Researcher: The target is an SCP domain-containing protein from Asterozoa, possibly just one domain of it.

Target sequence: MPEDSLIEEFKESCLDAHNRLRKDYGAPPLKWADDVATQASNWAQNLAEKGYKQHSENQLLGENIHITTLDEDISGEGLVDLWEKETEYYDFDNPRWQKGTERFTQMVWKSTTEIGIAKAKMLNAERYVVVINYRPPGNTNRPNDFKKNVLPKQ

Starting binder: QEEDELEEIYRDPGFRFFIYDAEDKLDRLKEELLAAGISEKEAEKIVIKRFEKYMEEYAKKFREKKKQQ

A model of the two together, with the target as the first chain:
Amino acid sequence: MPEDSLIEEFKESCLDAHNRLRKDYGAPPLKWADDVATQASNWAQNLAEKGYKQHSENQLLGENIHITTLDEDISGEGLVDLWEKETEYYDFDNPRWQKGTERFTQMVWKSTTEIGIAKAKMLNAERYVVVINYRPPGNTNRPNDFKKNVLPKQ
Amino acid sequence: QEEDELEEIYRDPGFRFFIYDAEDKLDRLKEELLAAGISEKEAEKIVIKRFEKYMEEYAKKFREKKKQQ
């Protein structure tokens, strides 16, 4: 029961932090979608049993995944802050896919409108896996997709 | 000309999933290196080199696929 309360707090913190970040980068807020969250939960439980990070093959959703380290349990806001640091590697004057930036670019992807967040305890470790799914998916490669969807900080 | 090819590679519909797969493999490699006592700095160098190899392999497959079309 306490774990369920903490997981809900994580989801709320993570959603709120996404939307604060999106405001900073000129994107409309995300809305929670229950079916997107169910997909994230199903995948998070799959990964909790596997014990390692693996992206789903769901082509209809964007996806960010994080596994906590031993002795560290990150808050939802903390995870968003961690991934925002990828801006260090993103050249906004040359918008395109850039190595090490895809978690950040998905979080702020302007045309993404829906989000679902799941956090599950790994069965074989004192770790948690976080799966976040996004709809429509970001990080797409149509001409000017990055320019249109990943804006500089406002 | 190389910049044009890179843009075509990045626009390949499979590129996003190639990146997902590469990231998953590289994260696992880094975890293994750190567990084996390799420093963070050295593990990162190994990971960068491995990514470059994955990218070269993807580019070769992309060029072969284009020749068949």

Modeller: All structures and binding effects here are predicted from modelled interfaces, not measured.

Researcher: How does the Y20R variant stack up against the starting binder, our template?

Modeller: Ahead in predicted binding, so it becomes the template. On the binder's second helix, Arg20 rests against the target's His55 as tyrosine did, but its hydrogen bond moves from the backbone of Glu63 to that of Leu61. Arginine's reach and multiple donors may suit this exposed backbone, outweighing small packing losses elsewhere.

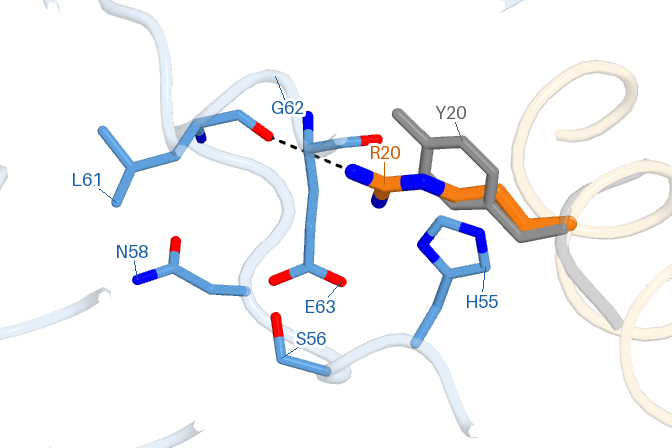
Y20R near the target's His55, Leu61 and Glu63, with the old side chain gray, the new one orange and target residues blue. Throughout, dashed lines are the polar contacts of just the one model drawn; some don't hold up in repeat predictions, and the text doesn't count them.

Researcher: Would D24L with E31T strengthen the grip?

Modeller: No, the predicted grip is far weaker, and the binder cannot be placed reliably. In the template's second helix, Asp24 hydrogen-bonds to the backbone of the target's His55, and Glu31 pairs with its Arg127. Leucine's side chain cannot hydrogen-bond and threonine has no charge, so either loss could matter.

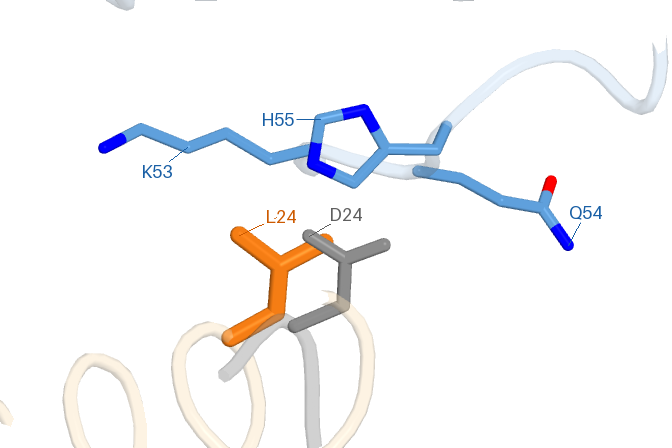
D24L beside the target's Lys53, Gln54 and His55.

Researcher: What do E23R and E31K do to binding?

Modeller: They weaken it sharply in the prediction, leaving no trustworthy docking arrangement. The binder's Glu23 and Glu31 form salt bridges with the target's Arg103 and Arg127. Reversing both charges probably turns attraction into repulsion.

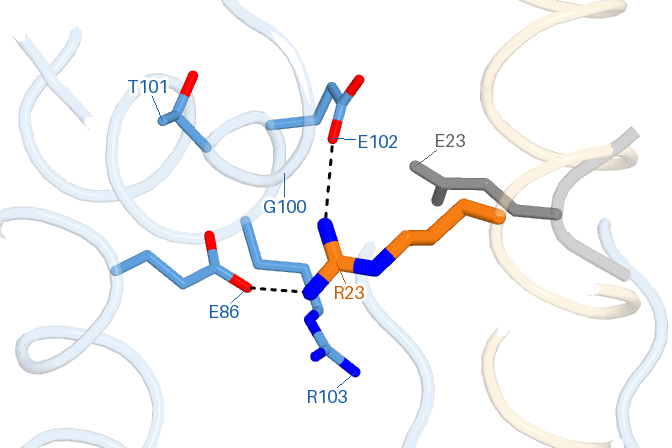
E23R near the target's Glu102 and Arg103.

Researcher: Up, down or flat after P13Y and F51Y?

Modeller: Predicted binding is flat, so the template stays. In the binder's loop, Tyr13 only grazes the target, much like proline. On the third helix, Tyr51 leans on the target's Lys99 as phenylalanine did. Arg20 loses its hydrogen bond, with little apparent cost.

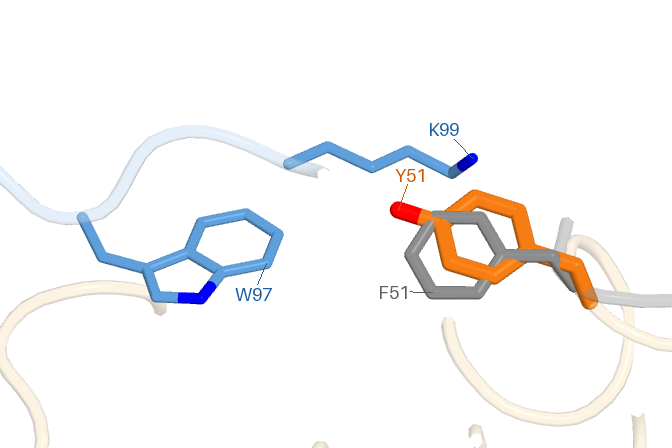
F51Y beside the target's Trp97 and Lys99.

Researcher: How does R16V compare with the template?

Modeller: It falls behind in predicted binding. Early in the second helix, Arg16 hydrogen-bonds to the backbone of the target's Gln59. Valine has neither the length nor the donors, and merely brushes the target's Asn139. New polar contacts from the binder's Arg20 and Arg28 apparently fail to compensate.

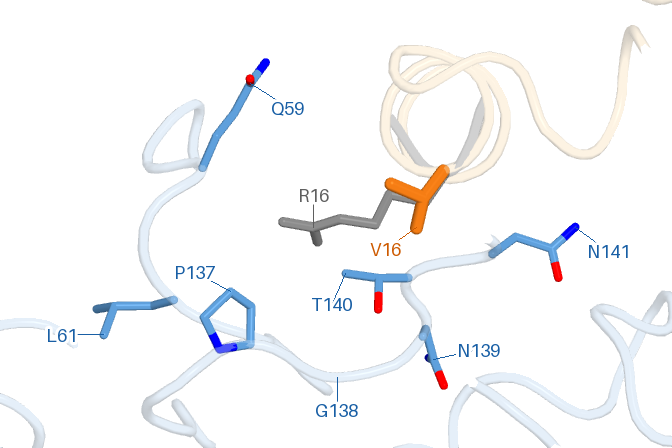
R16V near the target's Gln59, Leu61 and Asn139.

Researcher: Would F51M tighten the hold?

Modeller: No, it is expected to loosen it. Phe51 lies against the target's Lys99, whereas methionine finds no lasting contact, and Arg20 also switches backbone partners. Since the tyrosine variant holds level, a flat ring may support lysine's hydrocarbon stem better than a flexible chain does.

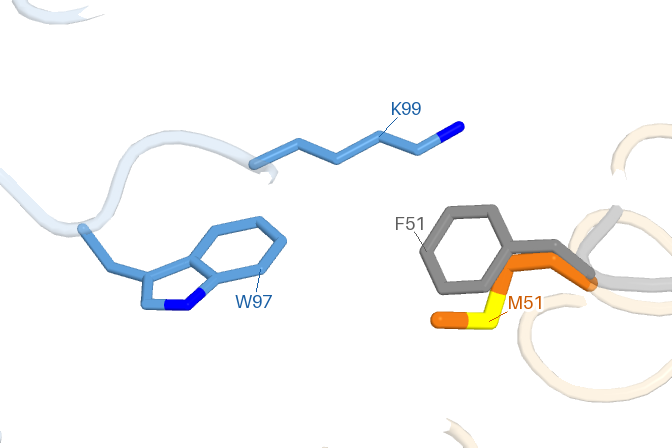
F51M beside the target's Trp97 and Lys99.

Researcher: What is the effect of Y10W plus I19M?

Modeller: Weaker predicted binding. On the first helix, Tyr10 contacts the target's Trp97, but tryptophan settles against Arg96 instead. On the second, Met19 keeps isoleucine's contact with Trp97 and loses the one with the target's Glu102. Packing around Trp97 may suffer, though neither edit can be singled out.

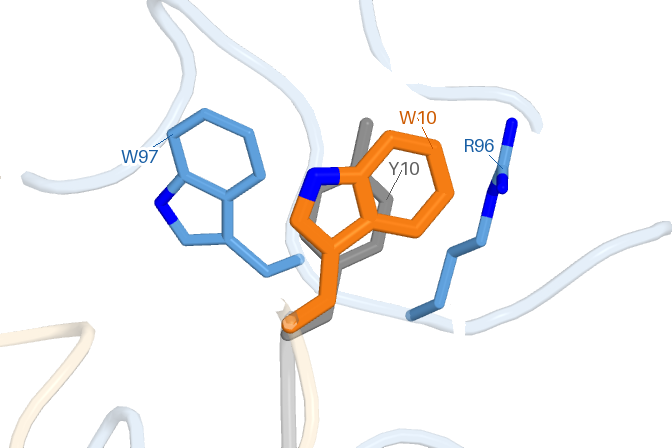
Y10W beside the target's Arg96 and Trp97.

Researcher: Which way does binding go with I48D?

Modeller: Up, by the prediction, and the edit joins the template. Ile48, on the third helix, has no consistent partner. Aspartate forms a salt bridge with the target's Lys99, plausibly complementing the binder's Phe51, which already lies against that lysine.

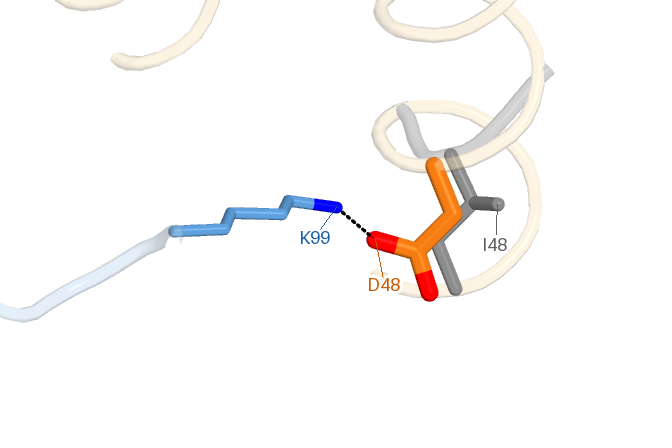
I48D beside the target's Lys99.

Researcher: Where does the variant with F15Q and R16Q stand?

Modeller: Far behind the template in modelled binding. Gln15 trades phenylalanine's contact with the target's Trp97 for a hydrogen bond to Asn141. Gln16 touches the target's Asn139 but gives up the bond to Gln59's backbone, and the binder's Arg11 leaves the target's Pro143. The new contacts seem poor substitutes for aromatic packing and arginine's reach.

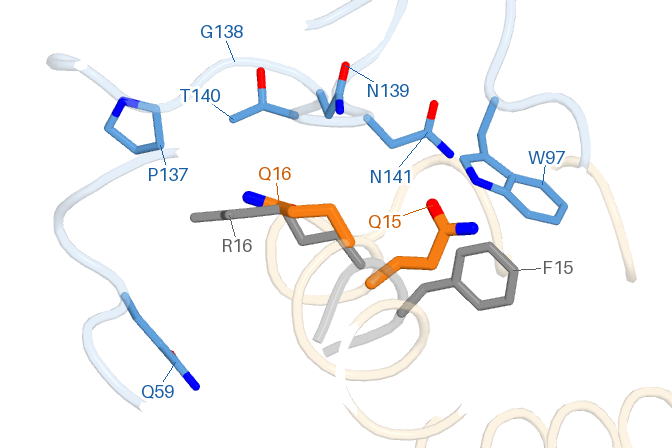
F15Q and R16Q near the target's Gln59, Trp97, Asn139 and Asn141.

Researcher: Would Y10H strengthen binding?

Modeller: No, predicted binding stays roughly where it was, and we keep tyrosine. Histidine's smaller ring still meets the target's Trp97. The hydrogen bond to the target's Asn141 also survives, as it comes from the binder's backbone.

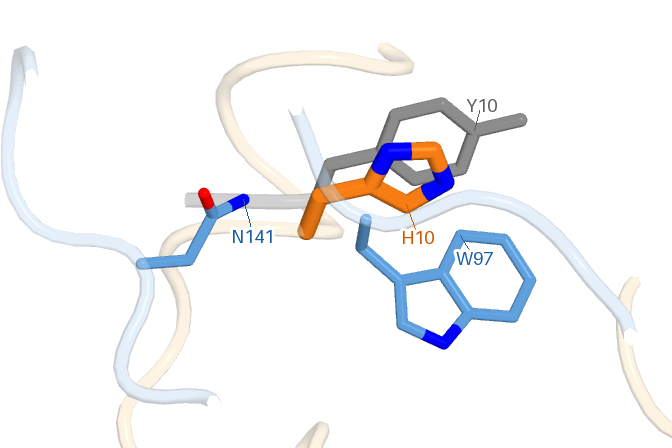
Y10H beside the target's Trp97 and Asn141.

Researcher: What do F15D and D27E do?

Modeller: They greatly weaken predicted binding, and the binder's position becomes uncertain. Asp15 puts a charge where a hydrophobic ring covered the target's Trp97. Glu27 keeps the charge that pairs Asp27 with the target's Lys53, but lengthens the side chain. The first looks more disruptive, though that is only an inference.

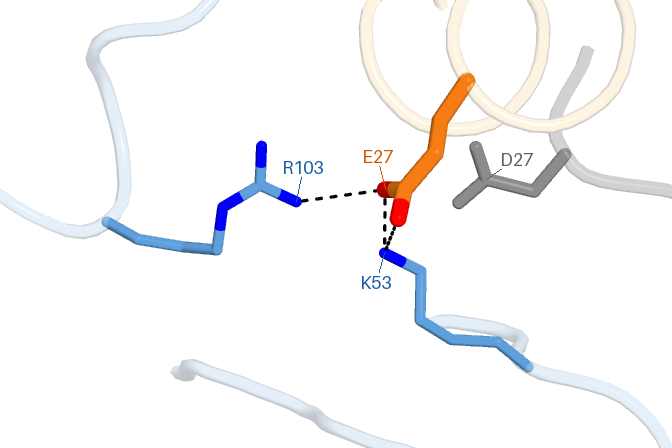
D27E near the target's Lys53 and Arg103.

Researcher: Up, down or flat with F15W and R28I?

Modeller: Far down, as modelled. Trp15 still contacts the target's Trp97, and Ile28, on the second helix, contacts its Tyr52 as arginine did. Elsewhere, the binder's Arg11 loses the target's Pro143, and Asp24 loses its salt bridge to Lys53. The bulkier ring might shift the binder, but the contacts do not fully explain so large a drop.

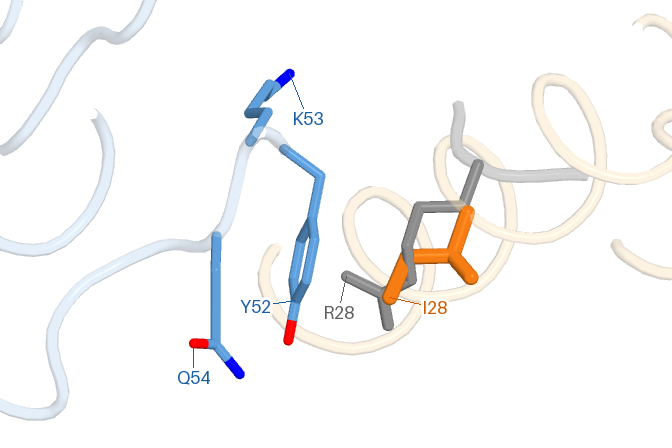
R28I near the target's Tyr52, Lys53 and Gln54.

Researcher: How does E2S stack up?

Modeller: Roughly level in predicted binding, so it is not kept. At the start of the binder's first helix, neither glutamate nor serine holds a contact with the target.

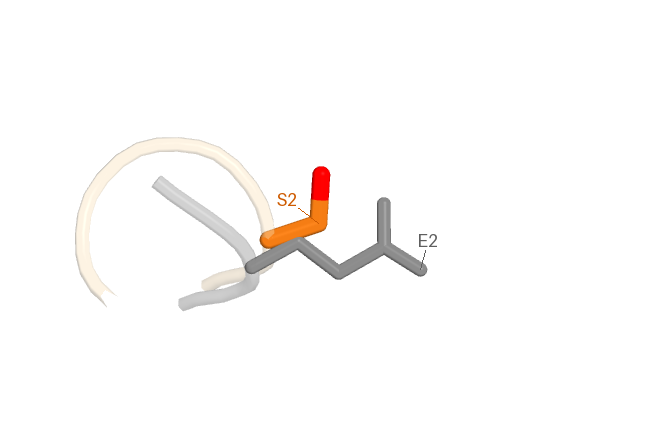
E2S, with no target residue close enough to be drawn.

Researcher: Would L6F with Y10I improve the grip?

Modeller: Yes, the computed grip is stronger, and both edits enter the template. Leu6 had no regular partner, but Phe6 lies against the target's Arg96 and Trp97. One turn along, Ile10 touches both too, keeping the backbone bond to Asn141. A ring beside a compact branched side chain may cover this patch more fully, though the credit belongs to the pair.

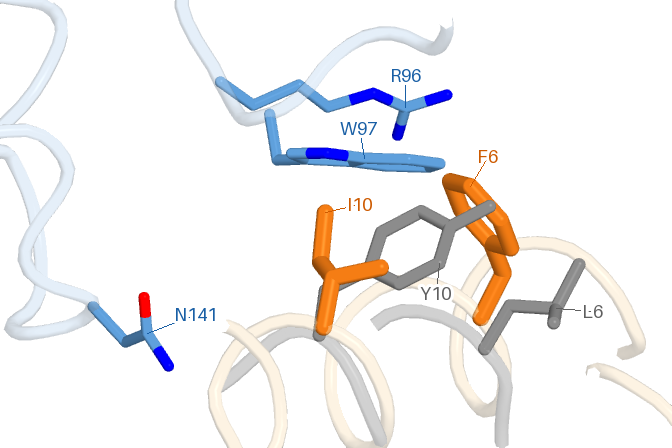
L6F and Y10I near the target's Arg96, Trp97 and Asn141.

Researcher: What do E23D and R28N do to binding?

Modeller: They are predicted to strengthen it, and both carry forward. The shorter Asp23 keeps the salt bridge to the target's Arg103 without crowding its like-charged Glu102. Asn28 leaves the target's Tyr52 to nestle against Lys53 and hydrogen-bond to its backbone. The binder's Asp24 swaps its Lys53 salt bridge for packing there and another bond to His55. Less repulsion and a closer polar fit could both contribute.

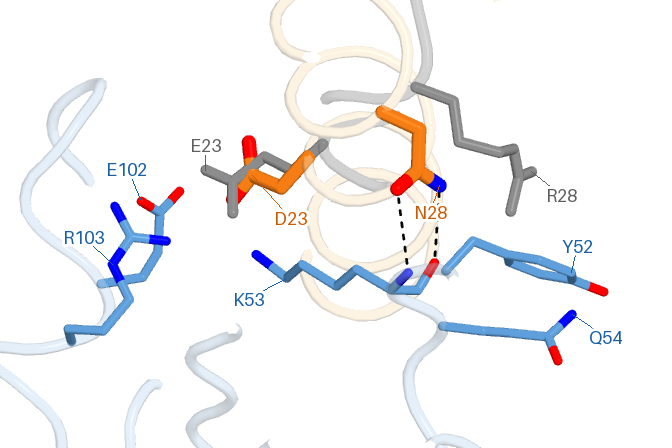
E23D and R28N near the target's Tyr52, Lys53, Glu102 and Arg103.

Researcher: Does binding rise, fall or hold with F17Q?

Modeller: It holds in the prediction, so phenylalanine stays. On the second helix, Gln17 hydrogen-bonds to the target's Gln59, where the ring simply rested against it. The exchange seems even, despite added contacts from the binder's Arg11 and Arg16.

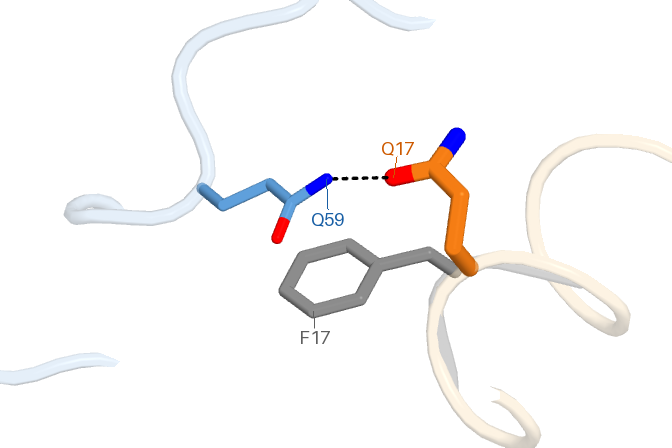
F17Q beside the target's Gln59.

Researcher: How does E52D compare?

Modeller: About level in expected binding, leaving the template unchanged. Neither acid at this third-helix position engages the target persistently.

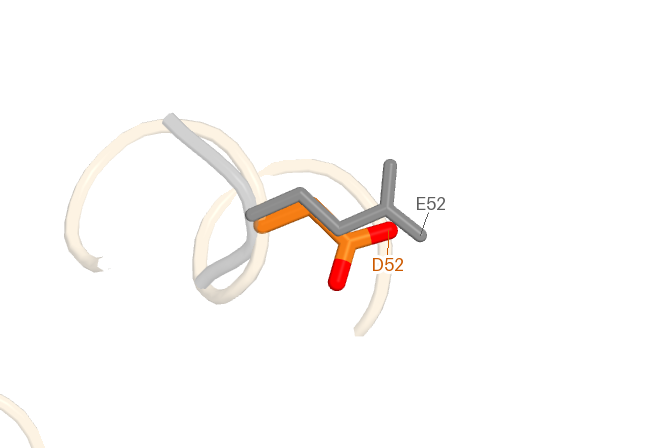
E52D, with no target residue near enough to show.

Researcher: Would E31D strengthen the hold?

Modeller: No, the predicted hold is much the same, and glutamate stays. Aspartate also pairs with the target's Arg127, suggesting that either length will serve.

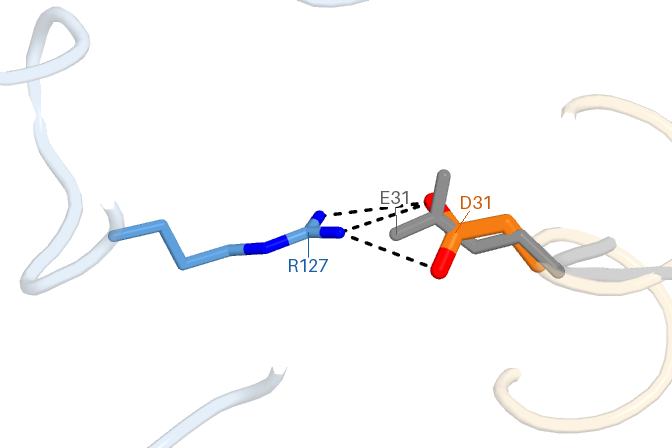
E31D beside the target's Arg127.

Researcher: Which design is best overall?

Modeller: The one carrying L6F, Y10I, Y20R, E23D, R28N and I48D. Its interface is modelled with confidence, and its predicted binding is far better than the starting binder's.

Final sequence: QEEDEFEEIIRDPGFRFFIRDADDKLDNLKEELLAAGISEKEAEKIVDKRFEKYMEEYAKKFREKKKQQ

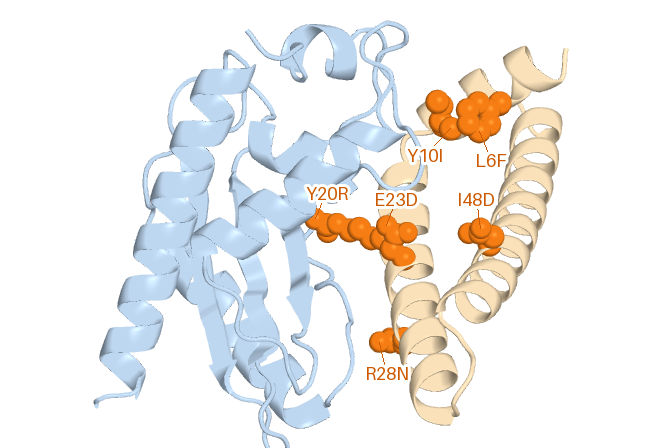
The final complex, with the target pale blue, the binder pale orange and side chains that differ from the start as orange spheres.

Researcher: What does this target want from a binder?

Modeller: The predictions favor hydrophobic cover for the target's Trp97, from the binder's Phe6, Ile10, Phe15 and Ile19, with an aromatic ring at binder position 51 against the target's Lys99.

They favor acids facing the target's positive charges: binder Glu3 and Glu7 at Arg96, Asp23 at Arg103, Asp27 at Lys53, either acid at position 31 for Arg127, and Asp48 at Lys99. Exposed target backbone suits hydrogen-bonding side chains, with arginines at binder positions 16 and 20 reaching Gln59 and Leu61, Asp24 reaching His55, and Asn28 reaching Lys53.

They disfavor valine at binder position 16 and methionine at 51. Removing or reversing the second helix's acidic charges and replacing Phe15 also look risky, although that evidence comes only from paired edits.